# An antibody Fv against a wax ester synthase domain

The starting design is an antibody Fv that rests mainly on its VH loops. Its target is a wax ester/triacylglycerol synthase domain-containing protein from Inhella sp., possibly just one domain of it. Every structure and binding verdict here is a prediction from modelling, not a measurement.

Target sequence: MARHAMSSMDAAWLHMDGPAHPAVVNGLVLTAKPLDAEALGYVLRNRLLHFDRFRQRVVEPALGLGLPQWEDVEDIDLDDHLHLLALPHTPRSTAADRERALAHLVADIASQPLPRDRPLWQAHLIDRGRSGAAFMLRYHHCIGDGLAMMNVAGALFDPAAHSLRWGPPPPLAVAPAPAPVALGVGGVALPPPGGGAGERGMGGG

Starting design: VH: EVQLVESGGGLVQPGGSLRLSCAASGFDIRYYFIHWVRQSPGKGLEWVARINPALKSTRYADSVKGRFTISADTSKNTAYLQMNSLRAEDTAIYYCSRTYQLGHNGLDYWGQGTLVTVSS VL: DIQMTQSPILLSASVGDRVTITCRASQDIGTYVAWYQQRTNGSPRLLIYSTSNLHSGVPSRFSGSRSGTDFTLTISSLQPEDIADYYCQQYKSYPLTFGAGTKVEIK

Predicted complex (target, then binder):
């Protein structure tokens, strides 16, 4: 497995991760139609894994001497990275109840650390039934800055790349100006440079 | 209520084949990993295989790789274990069980088990 | 593969006794340990996951704890219905592995 040096800035993000300095960025996209899990797995494998930091894990130096390194992972196991979830509901659940359940589930996921023994990202596909789906992407800030993440978002939602049967992507609320966007309570993240991919106001219609 | 029901066990000669079924009810198997775990007096509880029915991805214990195939049919909410080239040491009660895909809850429900006996 | 070394193999105790079963993992597995109960002619039943969290419907007399790679299941006051075999299991990494089991019986 090939290894590559980690920058001092990325190492600082890696080592400052904690309640006082959270470094996990959480992005959320709501879709109007359900997403096919196999198609999403194909898109992640063929587009997200095009970016090398999503195929590399962090290796800490022995005895803490020196900077961490990026180690290539030859076979990414999507079962470690992509999780399918159903949104909890009851027969009496209103649309508002389902929105609160989604917010609670997202907050719970966002509060968890990323496992350090694999590439530092997770994806969650939350089935919302007839309301469509929620796609949540989580990654450690050491993987990339906000400009790099805009490229990743573009690759995931690029219809010209003949992606598997995604419904039309919702408009991403990504400002051209690089304004950092922090997700709400539950997953406090430092804003990345150049903005984030967080999504609000895509409520049902 | 959550249920898992195994079937397809029986007596088979060494080198033979058998197909186990795990019929799930009360939940949708797409949101869970489905596992096969076997139990024998000599080896106790031994994890055998796991499938993610949504992605059709699989994992196997080394002792069964190349001989056993786990699969799932989400339209029937059922997982299967195809066991080929059976050996005496495969004799066990076979359970199916599940874990939530977030992976925090352990093997939270188990079926009643189905006995597989490999004997000449 | 991660070995789970479980002790004791057999435990005899009286109703009301505090009972302790231990498992040692062969390497660091964080908190990824579950405990199962299996009654005679029954299937395994999840008691505890993530070292110390009680599964739904499990009596509060059951508890779990960790010290390093040593994991403990405790029954604070043994009841007659607790006669069973008990197994620890790690789920940090594949293959998933189980302890050899502890048979608990009433004197």
């Amino acid at each position: 497995m090939a290894r590559h040096a980690m920058s001092s800035m990325d190492a600082a993000w890696l080592h400052m991760d904690g309640p006082a300095h959270p470094a996990v960025v959480n992005g959320l996209v709501l879709t109007a139609k359900p997403l096919d899990a196999e198609a999403l797995g194909y898109v992640l494998r063929n587009r997200l894994l095009h970016f090398d930091r999503f195929r590399q894990r962090v290796v800490e130096p022995a005895l803490g001497l020196g900077l961490p390194q990026w180690e290539d992972v030859e076979d990414i196991d999507l079962d470690d990275h992509l999780h399918l979830l159903a949104l909890p509901h009851t027969p009496r659940s209103t649309a508002a109840d389902r929105e609160r359940a989604l917010a609670h589930l997202v907050a719970d996921i966002a509060s968890q650390p990323l496992p350090r023994d694999r590439p530092l990202w997770q994806a969650h596909l939350i089935d919302r039934g007839r309301s469509g789906a929620a796609f949540m992407l989580r990654y450690h800030h050491c993987i990339g800055d906000g400009l790099a993440m805009m490229n990743v978002a573009g690759a995931l939602f690029d219809p010209a790349a003949h992606s598997l049967r995604w419904g039309p992507p919702p408009p991403l609320a990504v400002a051209p100006a690089p304004a950092p966007v922090a997700l709400g309570v539950g997953g406090v993240a430092l804003p990345p440079p150049g903005g984030g991919a967080g999504e609000r106001g895509m409520g049902g219609g | 209520e959550v249920q898992l029901v195994e079937s397809g066990g029986g007596l088979v000669q060494p080198g033979g084949s058998l197909r186990l079924s795990c019929a799930a009810s009360g939940f949708d198997i797409r949101y869970y990993f489905i596992h096969w775990v076997r139990q024998s007096p000599g080896k106790g509880l031994e994890w055998v295989a796991r499938i993610n029915p949504a992605l059709k991805s699989t994992r196997y214990a080394d002792s069964v790789k190349g001989r056993f195939t786990i699969s799932a049919d989400t339209s029937k909410n059922t997982a299967y274990l195809q066991m080929n080239s059976l050996r005496a040491e495969d004799t066990a009660i076979y359970y199916c069980s599940r874990t939530y895909q977030l992976g925090h809850n352990g093997l939270d429900y188990w079926g009643q088990g189905t006995l597989v006996t490999v004997s000449s | 593969d991660i070995q789970m070394t479980q002790s004791p193999i057999l435990l005899s105790a009286s109703v009301g006794d505090r009972v302790t079963i231990t498992c040692r993992a062969s390497q660091d597995i964080g908190t990824y340990v579950a405990w199962y109960q299996q009654r005679t002619n029954g299937s395994p039943r999840l008691l505890i996951y993530s070292t110390s969290n009680l599964h739904s419907g499990v009596p509060s007399r059951f508890s779990g704890s960790r010290s390093g790679t040593d994991f403990t299941l405790t029954i604070s006051s043994l009841q007659p219905e607790d006669i069973a075999d008990y197994y620890c299991q790690q789920y940090k990494s594949y293959p998933l592995t189980f302890g050899a089991g502890t048979k608990v019986e009433i004197k």

Numbering runs sequentially along each chain. Binder residues are marked VH or VL, and all others belong to the target.

In CDR-H1 and CDR-H2, VH Phe33, Arg50, Asn52 and Ser57 gather around the target's Asp79, while VH Lys56 and Arg59 form salt bridges with Glu38 and Asp77. VH Tyr31, Ala54 and Leu55 lie along the strand from Leu82 to Ala86. From CDR-H3, VH Tyr100 and Leu102 touch Leu85, and VH Gln101 hydrogen-bonds to the backbone of Leu84. VL Lys92 pairs with Asp117.

Each mutant is built on and compared with the reference, the best design up to that point.

## Asp79 and the adjoining strand

Q: Is VH S57T/VL N53K predicted to match, exceed or fall short of the reference's binding?

A: It roughly matches it, and the reference stays. The Fv moves, but VH Thr57 keeps a hydroxyl and with it serine's hydrogen bond to Asp79. VL position 53, in CDR-L2, makes no lasting contact as either asparagine or lysine.

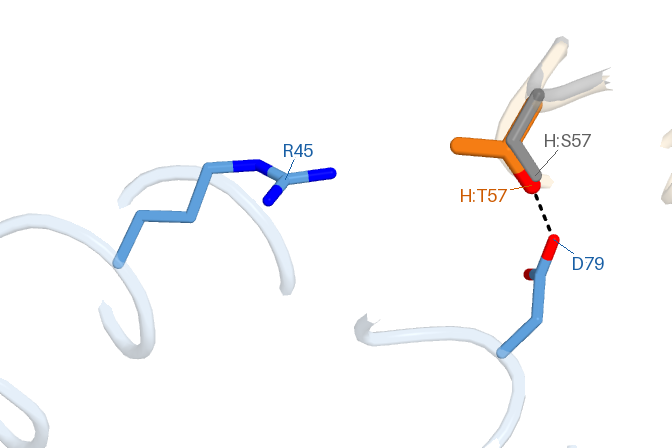
VH S57T beside target Arg45 and Asp79, with the old side chain gray, the new one orange and target residues blue. Each close-up shows one of several predicted models, with close polar atoms joined by dashes; the text goes by what most predictions agree on, which may be fewer bonds.

Q: How does VH Y31L/R50W/L55V rate as a change to predicted binding?

A: Very harmful, most likely, and it is dropped. The mutant cannot be placed reliably on the target, so its contacts are unknown. Previously, VH Tyr31 covered Leu84, Leu85, Ala86 and Asp127, VH Leu55 touched Ala37 and Leu82, and VH Arg50 paired with Asp79. Tryptophan cannot form that salt bridge, which is a plausible cause, but no substitution is tested alone.

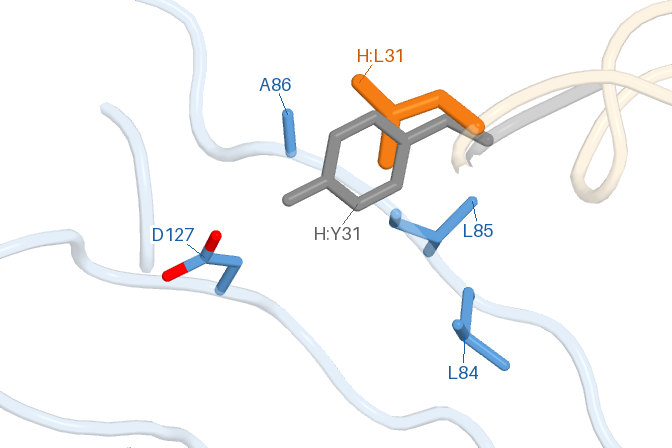
VH Y31L, laid onto the earlier design's pose, with target Leu84, Leu85, Ala86 and Asp127.

Q: Is predicted binding worse or better with VH Y100V?

A: Better, and this mutant becomes the reference. VH Tyr100 leaned on Leu85, whereas the valine has no steady partner. Its neighbours gain instead: VH Gln101 now rests against His83 and VH Leu102 against His124. Removing the bulky ring may let CDR-H3 settle more closely.

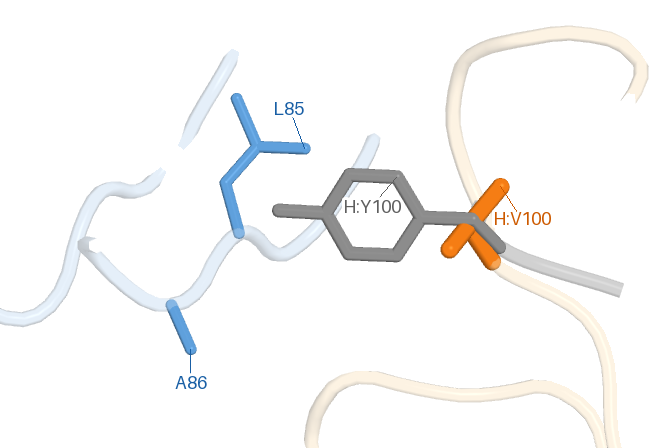
VH Y100V near target Leu85 and Ala86.

Q: Is VH S57D positive, negative or null for predicted affinity?

A: Strongly negative, most likely, so VH Ser57 stays. Serine hydrogen-bonded to Asp79, but with aspartate no dependable binding arrangement emerges. The likely reason is that a donor has become a carboxylate, which would repel the acid it faces.

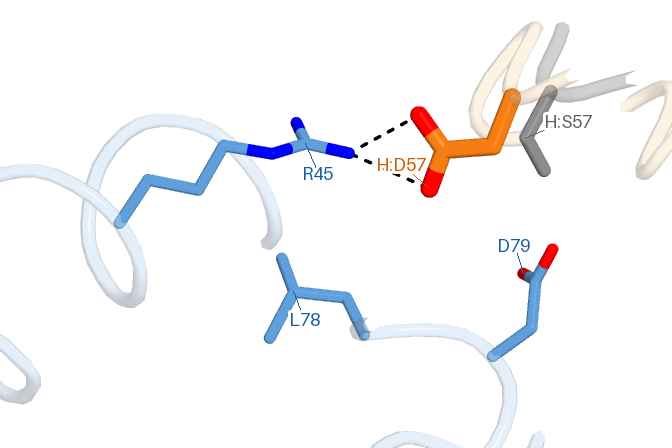
VH S57D with target Arg45, Leu78 and Asp79.

## The hydrophobic patch and its surroundings

Q: Does VH Y31F/A54G weaken the predicted hold on the target?

A: No, the modelled hold becomes firmer, and both substitutions are carried forward. VH Phe31 gives up tyrosine's hydrogen bond to Asp127 but still lies against that residue, Leu84, Leu85 and Ala86. VH Ala54 sat against Leu84, whereas glycine only grazes Ala37, Glu38 and Leu84. The Fv repositions and VH Leu55 reaches Leu84, perhaps using the freed space. Neither substitution can be credited separately.

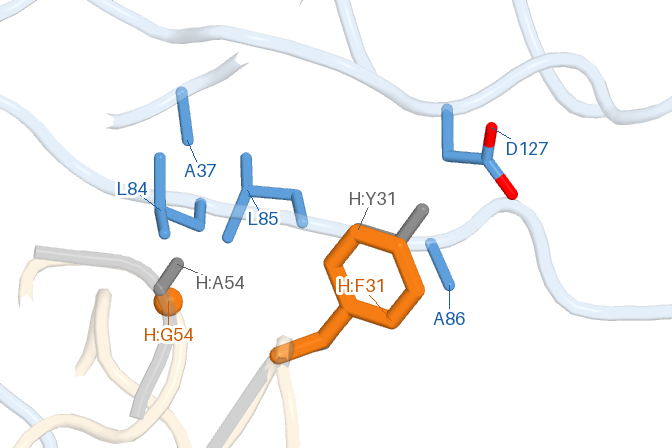
VH Y31F and A54G with target Ala37, Leu84, Leu85, Ala86 and Asp127.

Q: Is VL L96T expected to retain, surpass or fall below the reference's binding?

A: It about retains it and is not adopted. In the reference, VL Leu96 of CDR-L3 touches Gly205, the target's last residue. Threonine loses that contact as the Fv shifts. This glycine-rich tail is probably flexible, so touching it may be worth little.

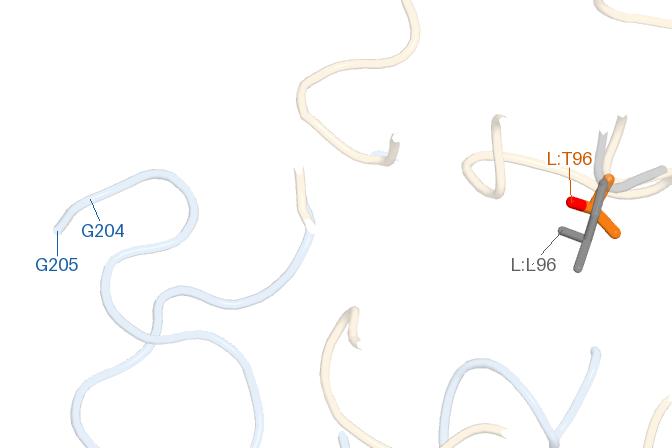
VL L96T near target Gly204 and Gly205.

Q: What does VH N52R/T99Y/VL L96M do to predicted binding?

A: It is most likely harmful, and the reference stands. VH Asn52 hydrogen-bonded to Asp79. Arginine forms a salt bridge there, bonds to the Leu82 backbone and touches Leu84. VH Tyr99 and VL Met96 lose their predecessors' contacts with the tail.

The interface also rearranges. VH Gln101 exchanges its grip on Leu84 for hydrogen bonds to His83 and the Asp79 backbone, VH Leu102 leaves His83, and VL Lys92 nears the like-charged Arg118. These changes may outweigh the new salt bridge, though which substitution drives them is unclear.

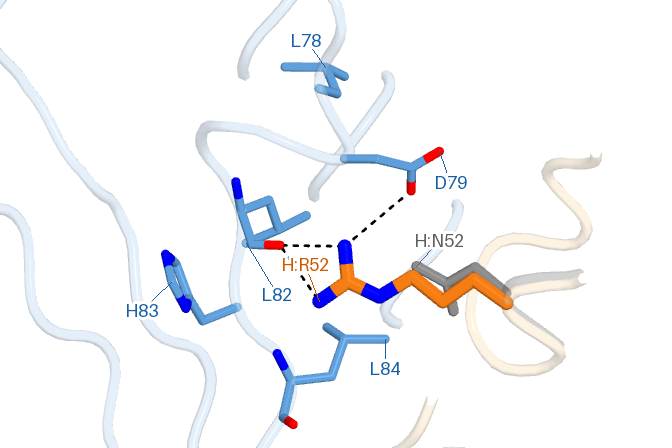
VH N52R with target Leu78, Asp79, Leu82, His83 and Leu84.

Q: With VH L55F, is modelled binding better or worse?

A: Worse, so VH Leu55 stays. Phenylalanine keeps leucine's contacts with Ala37, Leu82 and Leu84 and adds His83. In the altered placement, VH Arg30 pairs with Asp127 and VH Asn52 presses against Asp79, but VH Gln101 no longer nestles against Leu84. The larger ring may disturb the fit along the strand despite the added contacts.

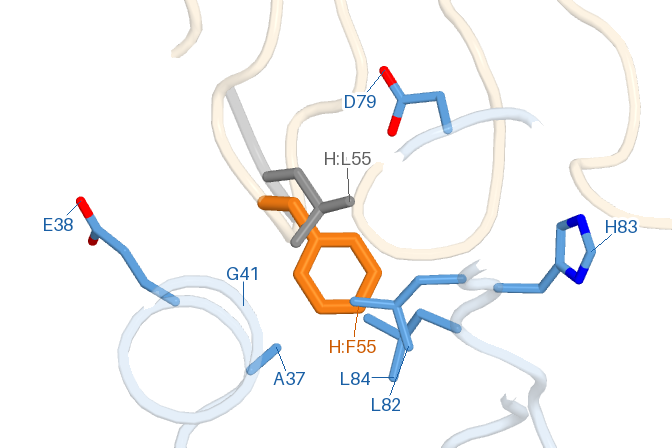
VH L55F with target Ala37, Glu38, Gly41, Asp79, Leu82, His83 and Leu84.

Q: Would you rate VH G54Y/H104Q positive, negative or null for computed affinity?

A: Negative, most likely, and it is set aside. VH Tyr54 lies against Ala37 and Leu84, which glycine only brushed. With the Fv displaced, VH Leu55 loses Leu82 and Leu84, and VH Lys56 stops leaning on Glu38. VH Gln104 lacks histidine's contacts with Glu199 and Arg200 in the tail, including a backbone hydrogen bond. Crowding by the tyrosine would explain the CDR-H2 losses, but it is not isolated.

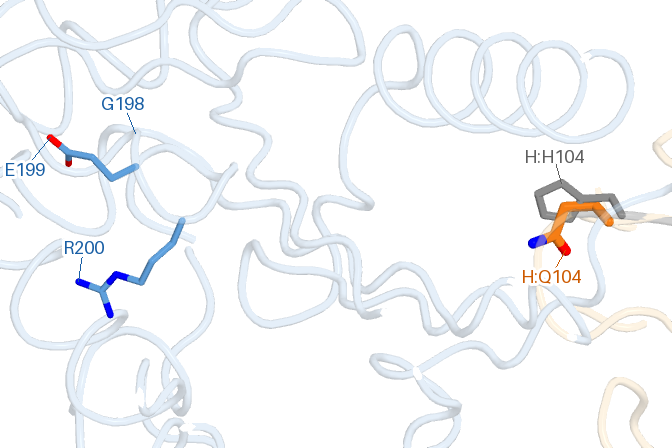
VH H104Q near target Gly198, Glu199 and Arg200.

## The acidic patch and the C-terminal tail

Q: Does VH S57H loosen the modelled hold?

A: No, the predicted hold is essentially unaffected, and the reference is kept. The Fv adjusts, and VH His57 preserves the hydrogen bond to Asp79 while laying its ring against Leu78 and Asp79. The site apparently has room for a larger donor without rewarding it.

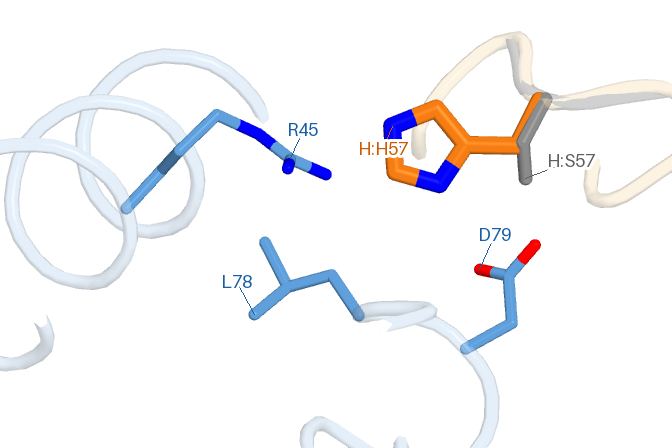
VH S57H with target Arg45, Leu78 and Asp79.

Q: On its own, is VH S57T predicted to equal, exceed or trail the reference?

A: It about equals it, so serine remains. Threonine again bonds to Asp79. Serine, threonine and histidine can all donate a hydrogen bond, whereas charged aspartate cannot, which suggests that donation is what this position needs.

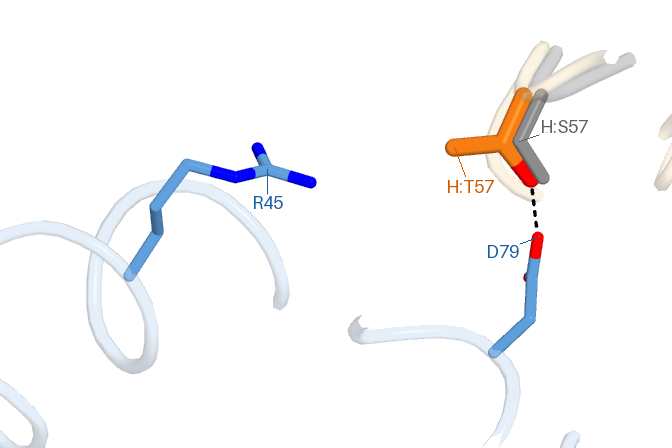
VH S57T with target Arg45 and Asp79.

Q: How does VL Y32K rate for predicted binding?

A: Neutral, most likely, and it is not taken up. VL Tyr32, in CDR-L1, rested against Arg200. The Fv moves and lysine finds no stable partner, so this tail contact also looks dispensable.

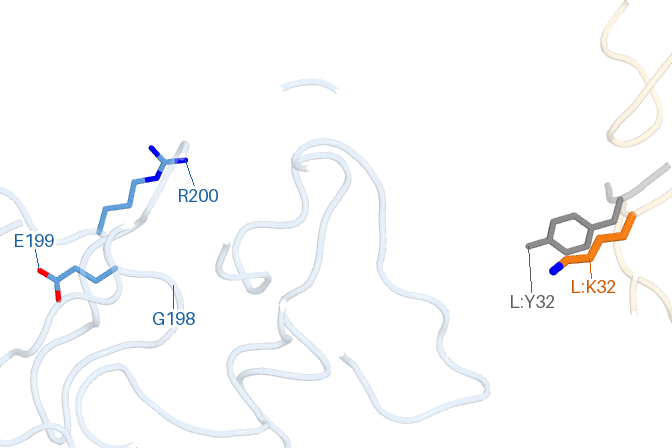
VL Y32K near target Gly198, Glu199 and Arg200.

Q: Is binding expected to be worse or better with VH H104K?

A: Neither, and the reference is unchanged. In a shifted complex, lysine gives up histidine's contacts with Glu199 and Arg200 and its bond to the Arg200 backbone, at no clear cost. That points toward VH Tyr54 as the likelier problem in VH G54Y/H104Q.

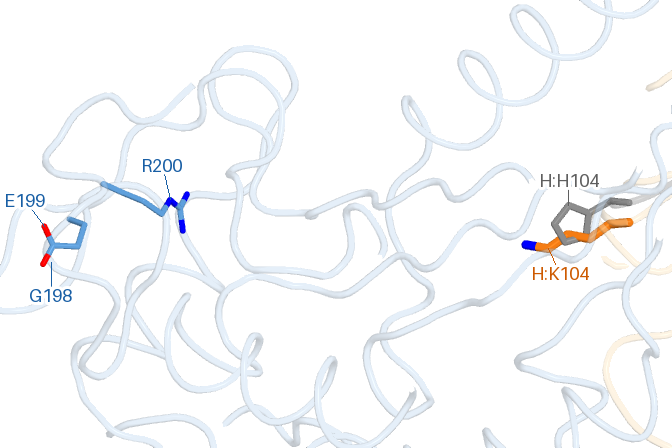
VH H104K near target Gly198, Glu199 and Arg200.

## CDR-H3 and the neighbouring loops

Q: Is VH Q101V positive, negative or null for modelled affinity?

A: Strongly negative, most likely, so VH Gln101 stays. Glutamine lay against His83 and Leu84 and hydrogen-bonded to the Leu84 backbone. Valine keeps only the His83 contact, and the Fv shifts. A short, nonpolar side chain cannot replace the amide, which probably anchors CDR-H3 to the strand.

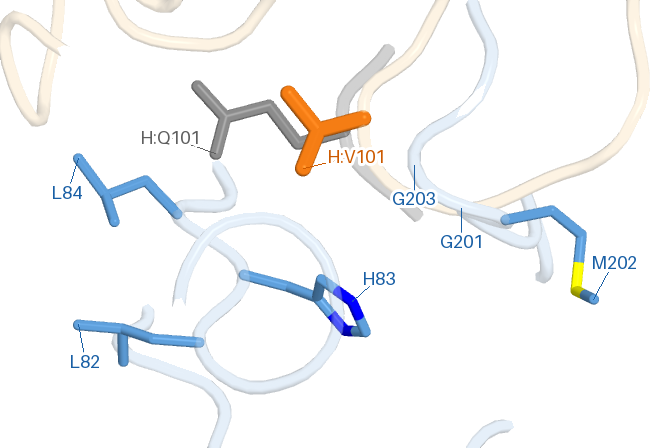
VH Q101V with target Leu82, His83, Leu84, Gly201, Met202 and Gly203.

Q: Does VH F33R/L55R/G103Y reduce the predicted hold on the target?

A: Yes, the predicted hold is greatly reduced, and the mutant is discarded. VH Arg33 replaces phenylalanine's contacts with Asp79 and Met202 with a bond to the Asp79 backbone. VH Arg55 keeps Leu82 and Leu84, trades Ala37 for Leu78 and forms a salt bridge with Asp79. VH Tyr103 bonds to Asp108, whereas glycine only skimmed Glu199.

As the Fv resettles, VH Asn52 gains contact with Asp79 and VH Leu102 loses His83 and His124. Extra arginines may crowd an acid already paired with VH Arg50, but the contacts do not clearly explain so large a drop.

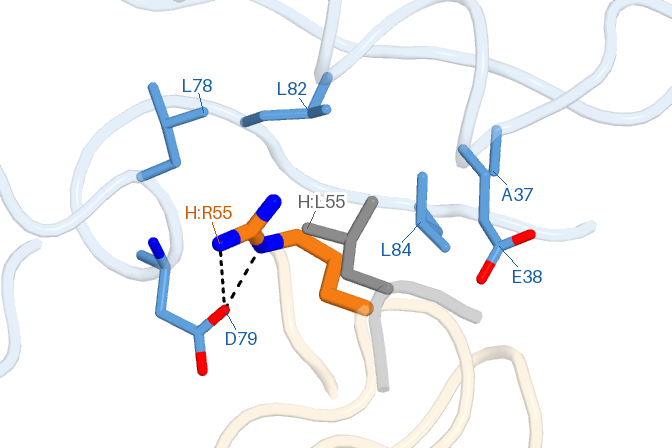
VH L55R with target Ala37, Glu38, Leu78, Asp79, Leu82 and Leu84.

Q: Is VH R50K/G103N/H104D predicted to retain, exceed or fall short of the reference's binding?

A: It exceeds it and becomes the reference. VH Lys50 preserves the salt bridge with Asp79. VH Asn103, in place of the glycine skimming Glu199, rests against Pro115 and hydrogen-bonds to Gln122. VH Asp104 lets go of the tail. The Fv moves, VH Asn52 presses against Asp79, and VH Leu102 leaves His83 and His124. The asparagine's new contacts plausibly explain the gain, although the substitutions are only tested together.

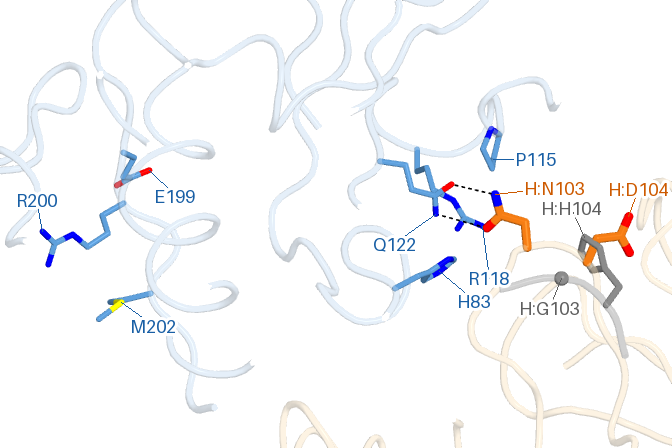
VH G103N and H104D with target His83, Pro115, Arg118, Gln122, Glu199, Arg200 and Met202.

Q: How would you rate VH F31S for its effect on predicted binding?

A: Neutral, most likely, so VH Phe31 is kept. Serine still touches Leu85 and Ala86 but loses Leu84 and Asp127, and a shift brings VH Asp28 near the like-charged Asp127. The contacts do not explain why this costs so little, but a ring seems optional here.

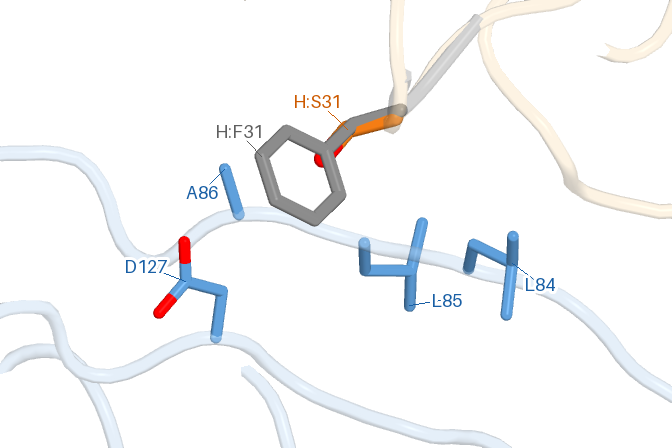
VH F31S with target Leu84, Leu85, Ala86 and Asp127.

## The interface as a whole

The best design carries VH Y31F/R50K/A54G/Y100V/G103N/H104D and the original VL. It is predicted to bind far better than the start, with a confidently modelled interface.

Final design: VH: EVQLVESGGGLVQPGGSLRLSCAASGFDIRFYFIHWVRQSPGKGLEWVAKINPGLKSTRYADSVKGRFTISADTSKNTAYLQMNSLRAEDTAIYYCSRTVQLNDNGLDYWGQGTLVTVSS VL: DIQMTQSPILLSASVGDRVTITCRASQDIGTYVAWYQQRTNGSPRLLIYSTSNLHSGVPSRFSGSRSGTDFTLTISSLQPEDIADYYCQQYKSYPLTFGAGTKVEIK

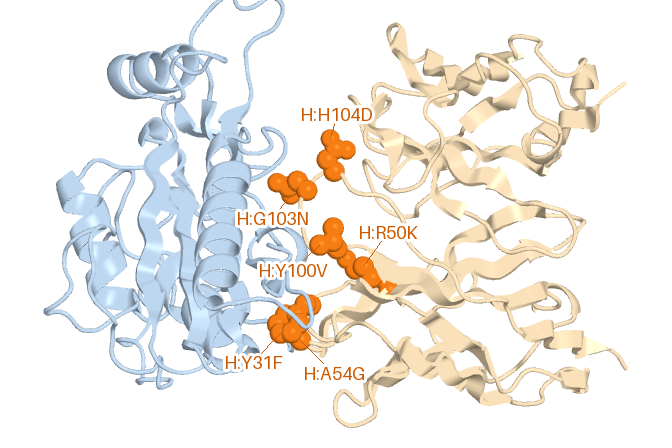
The whole final complex, with the target pale blue, the binder pale orange and side chains that differ from the start as orange spheres.

Around the target's Asp79, the predictions favor a positive charge at VH 50, asparagine at VH 52 and a hydrogen-bond donor at VH 57, alongside VH Phe33. Salt bridges from VH Lys56 to Glu38, VH Arg59 to Asp77 and VL Lys92 to Asp117 complete the charged contacts, though those residues were never varied.

Along the Leu82 to Ala86 strand, they favor glutamine at VH 101 to bond to the backbone and leucine at VH 55 for the hydrophobic patch, while VH Leu102 lies against Leu85 and Ile109. Valine is preferred to tyrosine at VH 100. Glycine at VH 54 and asparagine at VH 103, which reaches Pro115 and Gln122, both belong to improved combinations. VH 31 is tolerant, and contacts with the target's tail appear to add little.

The predictions argue against an acid at VH 57, losing the amide at VH 101, and an aromatic ring at VH 55. Less certainly, since these were tested only in combination, they disfavor bulk at VH 54, removing the charge at VH 50, and crowding more arginines around Asp79.